# Fitting an antibody to a PqqD family protein

A histidine at the end of a helix, with a glutamate on either side, marked the binding site on this PqqD family protein from Dermacoccus. Its ring offered both a flat face for packing and nitrogens for hydrogen bonding. The binder was an antibody Fv, and each step tested replacements in the working design, the best one found up to that point. All structures and binding effects described here were computed, not measured.

Target sequence: MTWRIPGDVAVTYDETHERFWALRVGSREPHGLSVHGYVIWQAADGAASTEQVADRIAGEHEVDVTAVRCDVEAFVPHLLDVRLLDEVTA

Starting antibody: VH: QVQLVQSGAEVKKPGSSVKVSCKASGGTFIDVSSSWVRQAPGQGLEYLGYIFPLFGAENYNEKFKGRVTITADKSTSTAYMELSSLRSEDTAVYYCARLFLNLSGSYTLRLVWGQGTMVTVSS VL: DVVMTQSPLSLPVTLGQPASISCRSSQSVVSSDGNNYLNWFQQRPGQSPRRLIYKASNRASGVPDRFSGSGSGTDFTLKISRVEAEDVGVYYCMQRLQNPRTFGQGTKLEIK

The two are predicted to dock like this:
């Protein structure tokens, strides 16, 4: 099992409100992501666990994985719930 | 194109402190993290620490025993490194290395280095 | 701390010839996502470092394709397929999986 960002999500950055807007095709309205949430969302694409997401953020941003682990664990379930992240089975 | 400009060279006495600035300008970007590295004359690179405000995180190399403080001012896009209780062995060029999320095109991470700031500690 | 050991420390090379620099880490730099968090930097004389390679094998933007990185786990290599005069400088590997981030000692590349 891995997670994937759906191929039908459009993303734009709103400088005024300092957030990303993600719209999945067929959705009634876009979902807002803070920059923090956007980073977690992008790191989750292709990951198989929150451990991998946290490790990826830590490695890509050159920080200790313990700095990000709790936030990742809290936020990934939300991304799945709002369908900005899908589960993919082999 | 994000560019980093660091503050000018400084000459300091032992026991004093120095605060080096690192200002970002140019292009459209989100400031993600700031790290600092130093290089003593004729020597290799040595890591000082980072801040990662996005996740409320920071880490400092224990070699410096709490003498390093890294901060940032979002309103001016400027990162700072302060080194206290200066010793002669702290004479080095201090570099900022900052990670940005580029908002032009594909939203990719870019690592940018400042030009370096010479700090000389002598009596 | 993770110790990064480079070899050779001095590398005289004839223009147009290949160059190879080795880096060994005291601990694996592979994270749970399968990536090797190993960077290569170039520092030309009188300049700040610049990143050449990230995650062991990916060239940074604007880096010529004569530079390539390879390796995994604890053993890594930077290769320059055809050395040019502008390649003179010191090359550093760095691991960024474990804190503190640590650099190799540097390899000074010179034209002989």
């Amino acid at each position: 099992m891995t997670w994937r960002i759906p191929g039908d999500v459009a993303v734009t950055y709103d400088e005024t409100h300092e957030r990303f807007w993600a719209l999945r095709v067929g959705s009634r309205e876009p979902h807002g992501l803070s920059v923090h949430g956007y980073v977690i969302w992008q790191a989750a694409d292709g990951a198989a666990s929150t451990e991998q997401v946290a490790d990826r953020i830590a490695g890509e941003h050159e920080v200790d994985v313990t700095a990000v682990r709790c936030d990742v664990e809290a936020f990934v379930p939300h991304l799945l719930d709002v369908r900005l992240l899908d589960e993919v089975t082999a | 194109q994000v560019q980093l400009v660091q503050s000018g060279a400084e000459v300091k006495k032992p026991g004093s402190s120095v605060k080096v600035s690192c200002k970002a300008s140019g292009g459209t970007f989100i400031d993600v993290s700031s790290s600092w590295v130093r290089q003593a004359p004729g020597q290799g690179l040595e890591y000082l620490g980072y801040i990662f405000p996005l996740f409320g995180a920071e880490n400092y190399n224990e070699k410096f025993k709490g003498r390093v403080t890294i901060t940032a001012d979002k309103s001016t896009s400027t990162a700072y490194m302060e080194l206290s209780s200066l010793r002669s062995e702290d004479t080095a060029v201090y570099y900022c290395a900052r990670l940005f999320l580029n908002l032009s095109g594909s939203y990719t991470l870019r690592l940018v280095w400042g030009q370096g700031t010479m700090v000389t500690v002598s009596s | 701390d993770v110790v990064m050991t480079q070899s050779p420390l001095s590398l005289p090379v004839t223009l147009g010839q290949p160059a190879s620099i080795s880096c060994r880490s005291s601990q694996s730099v592979v994270s749970s996502d399968g990536n090797n968090y190993l960077n290569w930097f170039q520092q030309r004389p009188g300049q700040s470092p610049r990143r050449l390679i990230y995650k062991a094998s990916n060239r940074a933007s604007g880096v010529p394709d004569r530079f390539s990185g390879s390796g995994s786990g604890t053993d890594f290599t930077l290769k320059i397929s055809r050395v040019e005069a502008e390649d003179v400088g010191v090359y550093y590997c760095m691991q960024r999986l474990q804190n503190p981030r640590t650099f190799g000692q540097g390899t000074k590349l010179e034209i002989k």

Residues are numbered sequentially along each chain, not by an antibody convention.

## Step 1. Heavy-chain I30E + light-chain D33N

Heavy-chain Ile30 lay against target Tyr13, Phe20 and Val35, while light-chain Asp33 formed a salt bridge with target Arg56. With glutamate and asparagine in their respective places, the antibody was predicted to bind worse, and the starting design was kept. The variant could not be placed reliably on the target. One plausible cost was putting a charge beside a largely hydrophobic patch.

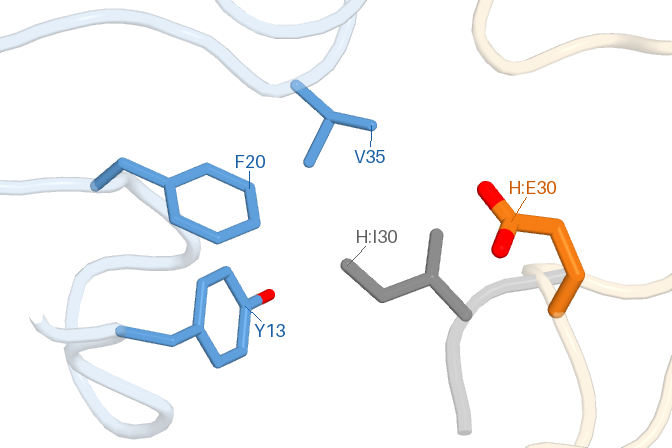
Heavy-chain I30E is overlaid on the earlier pose near target Tyr13, Phe20 and Val35, with the old side chain gray, the new one orange and target residues blue. Each close-up shows one of several predicted models, with close polar atoms joined by dashes; the discussion ignores those that don't recur across predictions.

## Step 2. Heavy-chain F55L

Leucine replaced heavy-chain Phe55, a CDR-H2 residue nestled among target His36, Val39, Ile40, Ile57, Val68 and Asp71. The variant was predicted to bind worse and was set aside. No dependable pose emerged, but leucine, though hydrophobic, may have been too small or the wrong shape to fill this pocket between helices.

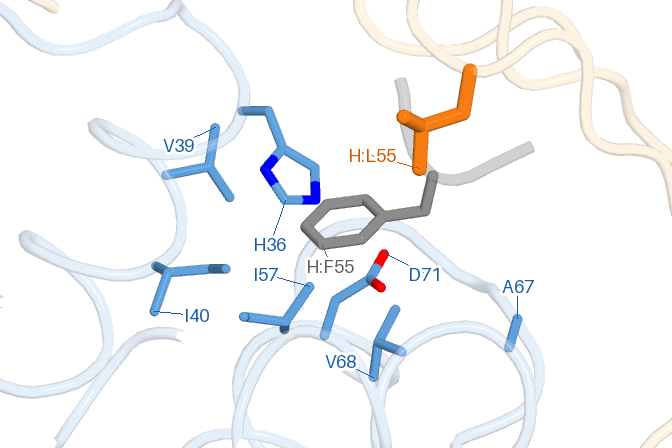
Heavy-chain F55L is overlaid on the earlier pose among target His36, Val39, Ile40, Ile57 and Val68.

## Step 3. Heavy-chain I30Y + light-chain D33N

Tyrosine replaced heavy-chain Ile30 beside target Tyr13, Phe20 and Val35, and asparagine again replaced light-chain Asp33, the partner of target Arg56. This pair was predicted to bind far better and entered the working design.

Tyr30 touched only target Val35. Asn33 lay against target Glu51 and Asp55 and hydrogen-bonded to the Glu51 backbone; a neutral amide probably suited these acidic neighbors better than a carboxylate. Other contacts shifted too, as heavy-chain Tyr107 left target Phe20 for Val39 and Gln42. Comparison with step 1 favored tyrosine over glutamate at position 30, but neither replacement alone could be credited with the gain over the start.

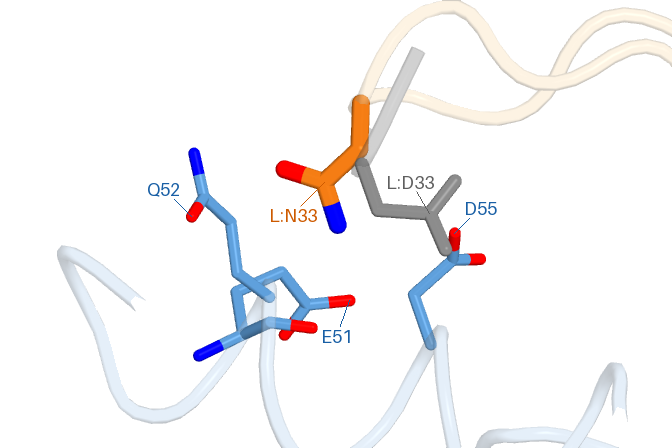
Light-chain D33N is shown near target Glu51, Gln52 and Asp55, with the old binder overlaid on the new pose.

## Step 4. Heavy-chain L99Y

In CDR-H3, heavy-chain Leu99 rested on target His61. A tyrosine version was predicted to bind about equally well, so leucine stayed. The larger ring reached target Glu62 as well as His61, but heavy-chain Tyr107 traded its hold on target Val39, Gln42 and His61 for Tyr13. These gains and losses may have canceled out.

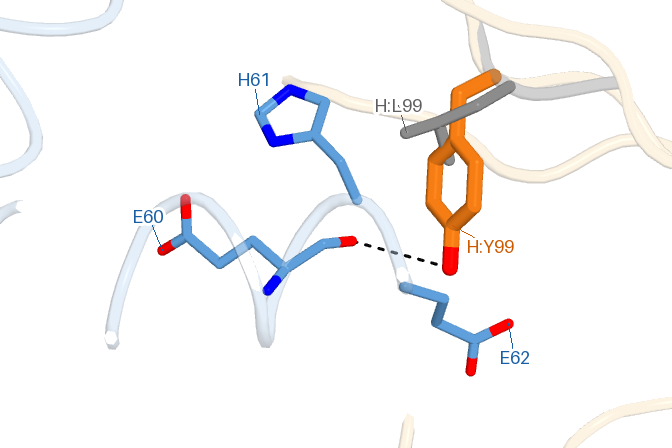
Heavy-chain L99Y is shown beside target Glu60, His61 and Glu62.

## Step 5. Light-chain N99Y

Light-chain Asn99, in CDR-L3, hydrogen-bonded to target Asp64. With tyrosine there, the antibody was predicted to bind worse, and the replacement was dropped. Tyrosine still bonded to Asp64 and also leaned against it, so the local contacts did not explain the decline. Farther away, heavy-chain Tyr107 lost its bond to target His61, but that had also happened in step 4 without a net penalty.

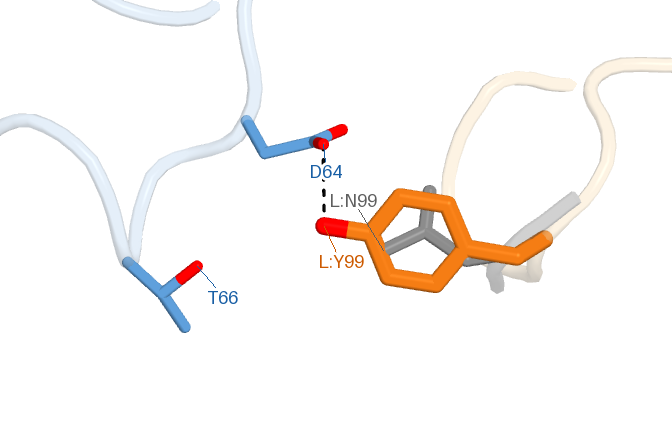
Light-chain N99Y appears with target Asp64 and Thr66.

## Step 6. Light-chain N99R

Arginine was next tried in place of light-chain Asn99, opposite target Asp64. It too was predicted to bind worse, although it formed a salt bridge with that aspartate. Since both larger side chains engaged Asp64 yet fell behind, the position may have suited a compact residue. Asparagine remained.

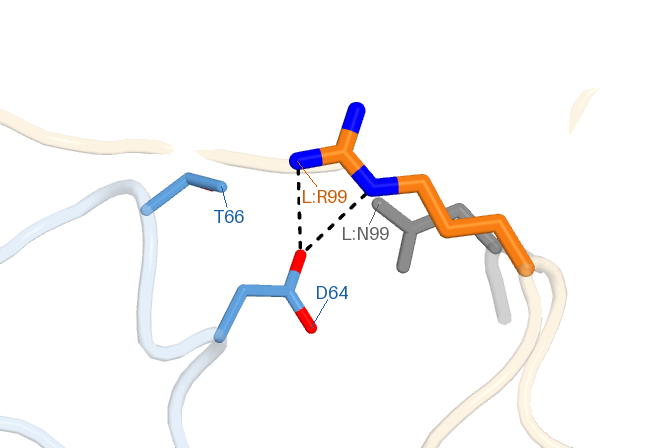
Light-chain N99R appears with target Asp64 and Thr66.

## Step 7. Heavy-chain F52Y

Heavy-chain Phe52, in CDR-H2, pressed against target His61, Val63 and Val68. Changing it to tyrosine gave an antibody predicted to bind far better, which became the working design. The ring kept those neighbors and gained a hydrogen bond to His61. The added hydroxyl apparently supplied a polar partner at no cost in packing, outweighing a lost bond between light-chain Tyr37 and the backbone of target Asp55.

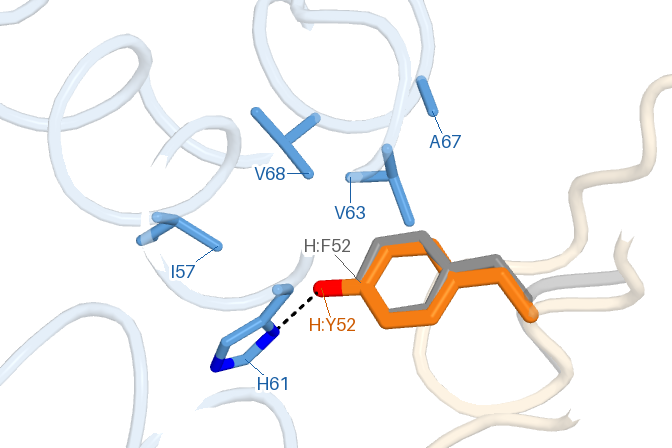
Heavy-chain F52Y is shown among target Ile57, His61, Val63, Ala67 and Val68.

## Step 8. Heavy-chain F29Y

The same replacement was made at heavy-chain Phe29, a CDR-H1 residue with no persistent target contact. Predicted binding was essentially unchanged, and phenylalanine was retained. Tyrosine did not engage the target either, so its hydroxyl presumably had nothing to add to the interface.

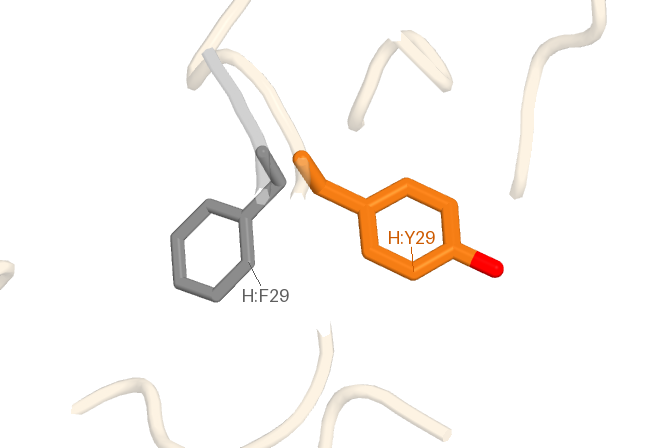
Heavy-chain F29Y is shown with no target residue near enough to draw.

## Step 9. Heavy-chain A57R

Heavy-chain Ala57, which touched target Ala67, was changed to arginine. The variant was predicted to bind much as before and was not adopted. Arginine kept the Ala67 contact but made no salt bridge, while heavy-chain Asn59 lost a hydrogen bond to target Asp64. The position seemed to have room for a long side chain without rewarding its charge.

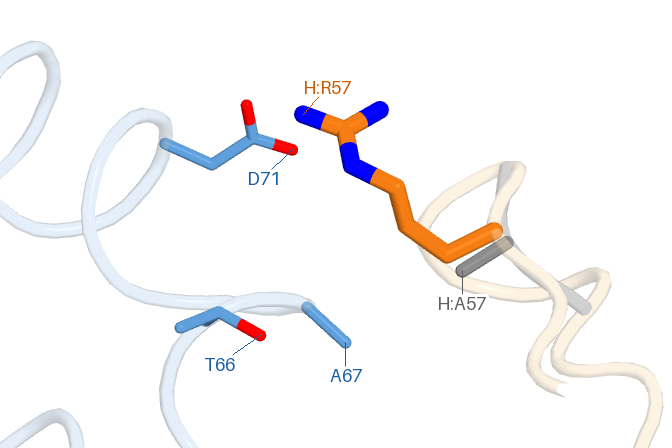
Heavy-chain A57R is shown near target Thr66, Ala67 and Asp71.

## Step 10. Heavy-chain Y107F

At this stage heavy-chain Tyr107 lay against target Tyr38. Replacing it with phenylalanine made little difference to predicted binding, and the working design stood. The new ring contacted target Tyr13, Phe20 and Tyr38, suggesting that packing in this aromatic cluster did not require the hydroxyl.

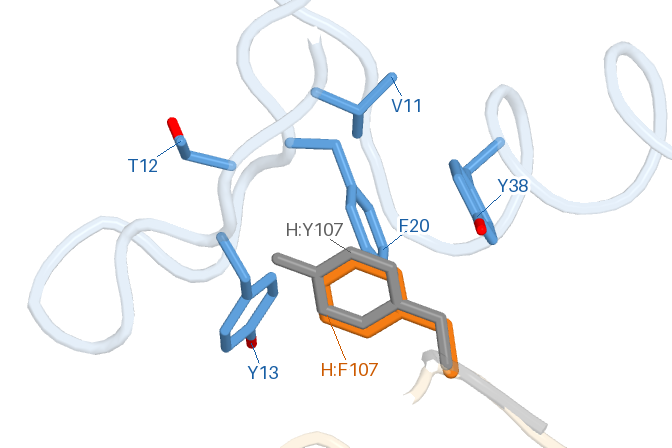
Heavy-chain Y107F is shown with target Tyr13, Phe20 and Tyr38.

## Step 11. Heavy-chain Y50V

Valine replaced heavy-chain Tyr50, which covered target Val63 and Asp64 and hydrogen-bonded to both the backbone and side chain of Asp64. The result was predicted to bind far worse and was discarded. Valine made no lasting contact with the target, and heavy-chain Tyr52 also lost its grip on target His61. The large ring at position 50 therefore probably helped seat the neighboring part of CDR-H2.

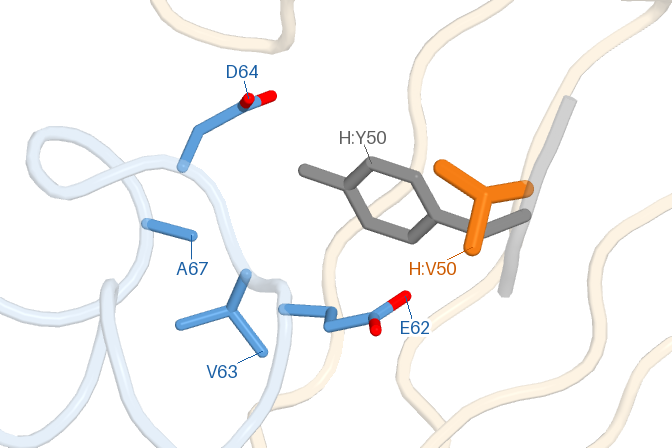
Heavy-chain Y50V is shown beside target Glu62, Val63, Asp64 and Ala67.

## Step 12. Heavy-chain L54N + Y107I

Heavy-chain Leu54 sat against target Val35, His36 and Val39, and heavy-chain Tyr107 against target Tyr38. With asparagine and isoleucine in their respective places, the antibody was predicted to bind far worse, and neither was kept.

Asn54 touched target His36 and bonded to it through its own backbone, but lost both valines. Ile107 contacted target Phe20 and Tyr38. Uncovering the valines was a likely cost, though it could not be separated from the loss of the aromatic ring at position 107.

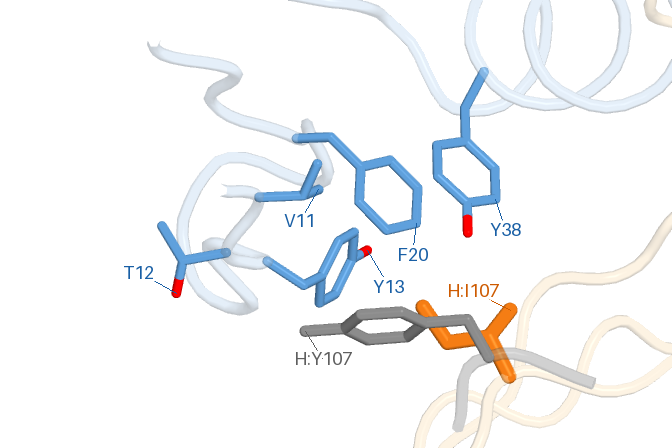
Heavy-chain Y107I is shown with target Tyr13, Phe20 and Tyr38.

## Step 13. Heavy-chain Y50F

Phenylalanine preserved the ring of heavy-chain Tyr50 but removed the hydroxyl that bonded to target Asp64. This variant was predicted to bind worse, so tyrosine stayed. The ring still met target Val63, but its Asp64 contacts vanished, as did the bond from heavy-chain Asn59 to that residue. Taken with the larger penalty for valine, this suggested that both ring and hydroxyl contributed.

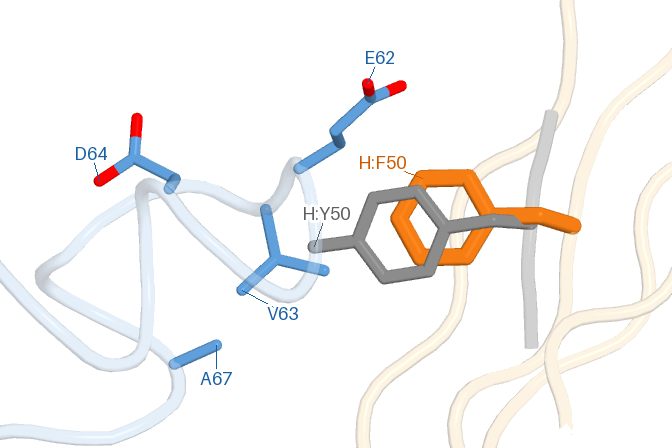
Heavy-chain Y50F is shown beside target Glu62, Val63, Asp64 and Ala67.

## Step 14. Light-chain Y54H + K55H

Light-chain Tyr54, in the framework, only grazed target Gly59 and Glu60, whereas light-chain Lys55 formed a salt bridge with target Asp55. Histidines at both positions left predicted binding about level and were not carried forward. His54 had no consistent partner, and His55 rested on target Gly59 without the salt bridge. That ion pair thus appeared dispensable, at least in this combination.

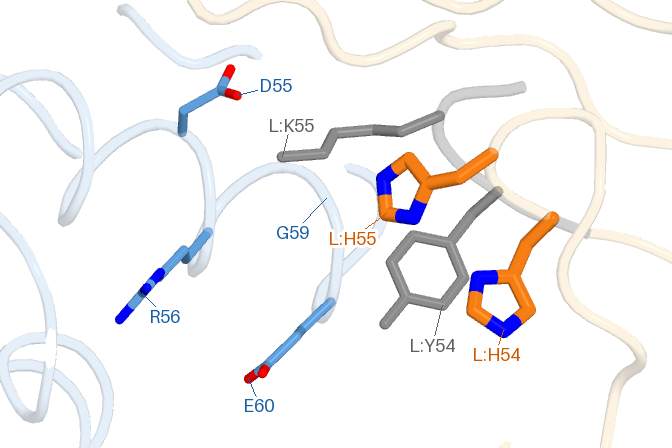
Light-chain Y54H + K55H is shown near target Asp55, Arg56, Gly59 and Glu60.

## Step 15. Heavy-chain F55R + L101V

Arginine replaced heavy-chain Phe55 in the pocket around target Ile40, Ile57 and Val68, and valine replaced heavy-chain Leu101, which touched target Tyr38. Predicted to bind far worse, the pair was rejected. The modelled pose was too uncertain to assign contacts. Burying a charge in a mostly hydrophobic pocket was a plausible cause, consistent with the sensitivity seen in step 2, but the shorter residue at position 101 may also have mattered.

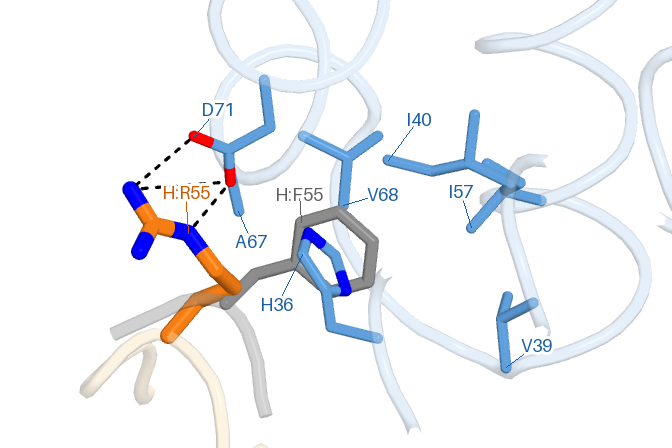
Heavy-chain F55R is shown among target His36, Val39, Ile40, Ile57, Val68 and Asp71.

## Step 16. Heavy-chain S33K

Heavy-chain Ser33, in CDR-H1, made only glancing contact with target His61. The lysine variant was predicted to bind better and became the working design. Lys33 hydrogen-bonded to the backbone of target His61 and Glu62. Its length probably let it reach carbonyl oxygens exposed at the helix end, a favorable setting for a positive charge. Light-chain Arg96 also gained a salt bridge to target Glu62, although heavy-chain Tyr50 gave up its bond to the side chain of target Asp64.

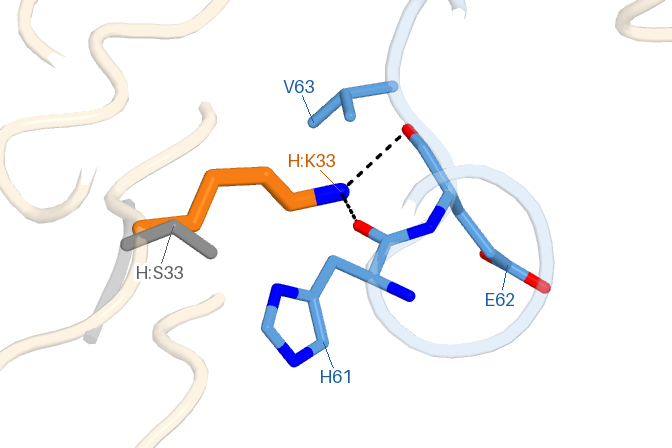
Heavy-chain S33K is shown beside target His61, Glu62 and Val63.

## Step 17. Light-chain R101Y

Tyrosine replaced light-chain Arg101, a CDR-L3 residue bonded to the backbone of target Glu62. The two versions were predicted to bind similarly, and arginine was kept. Tyrosine also bonded to that backbone, suggesting that the hydrogen bond mattered more here than the charge.

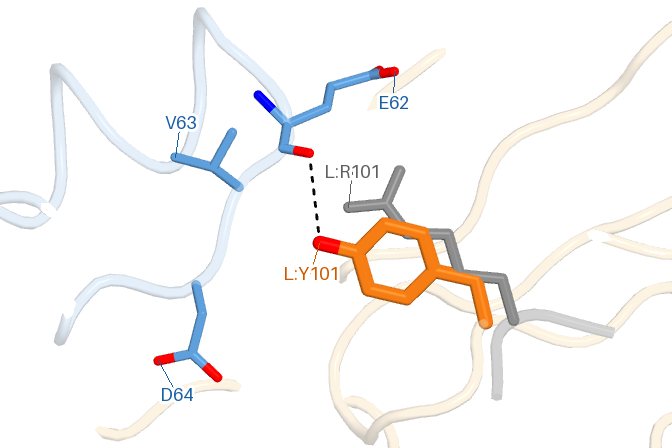
Light-chain R101Y is shown beside target Glu62, Val63 and Asp64.

## The resulting design and what the target favored

The best design came from step 16. It carried heavy-chain I30Y + S33K + F52Y with light-chain D33N, had a confidently modelled interface, and was predicted to bind far better than the starting antibody.

Final antibody: VH: QVQLVQSGAEVKKPGSSVKVSCKASGGTFYDVKSSWVRQAPGQGLEYLGYIYPLFGAENYNEKFKGRVTITADKSTSTAYMELSSLRSEDTAVYYCARLFLNLSGSYTLRLVWGQGTMVTVSS VL: DVVMTQSPLSLPVTLGQPASISCRSSQSVVSSNGNNYLNWFQQRPGQSPRRLIYKASNRASGVPDRFSGSGSGTDFTLKISRVEAEDVGVYYCMQRLQNPRTFGQGTKLEIK

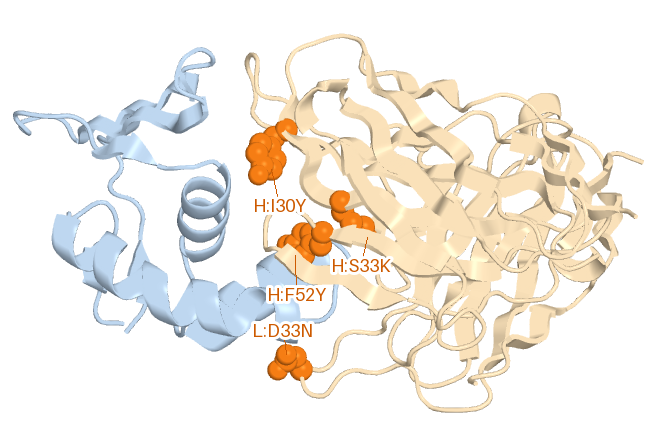
The whole final complex is shown with the target pale blue, the binder pale orange and the side chains that differ from the start as orange spheres.

The predictions favored an interface built on CDR-H2. Heavy-chain position 50 did best with tyrosine, its ring on target Val63 and its hydroxyl at the Asp64 backbone. Heavy-chain position 52 also preferred tyrosine, which both packed against and bonded to target His61. Heavy-chain Phe55 filled the pocket between helices, while heavy-chain Leu54, never tested alone, covered the nearby valines. At heavy-chain position 107, either tyrosine or phenylalanine suited the target's aromatic cluster.

Around this core, the predictions favored heavy-chain Lys33 at the helix end, compact light-chain Asn99, and heavy-chain Tyr30 together with neutral light-chain Asn33. They argued against shrinking the rings at heavy-chain positions 50 and 55 or enlarging light-chain position 99. Less certainly, because the replacements came in pairs, they disfavored glutamate at heavy-chain position 30, asparagine at 54 and arginine at 55. Although the site was acidic, positive charge alone did not improve predicted binding. An added charge or hydroxyl helped where it reached a specific partner around target His61 and left the aromatic core in place.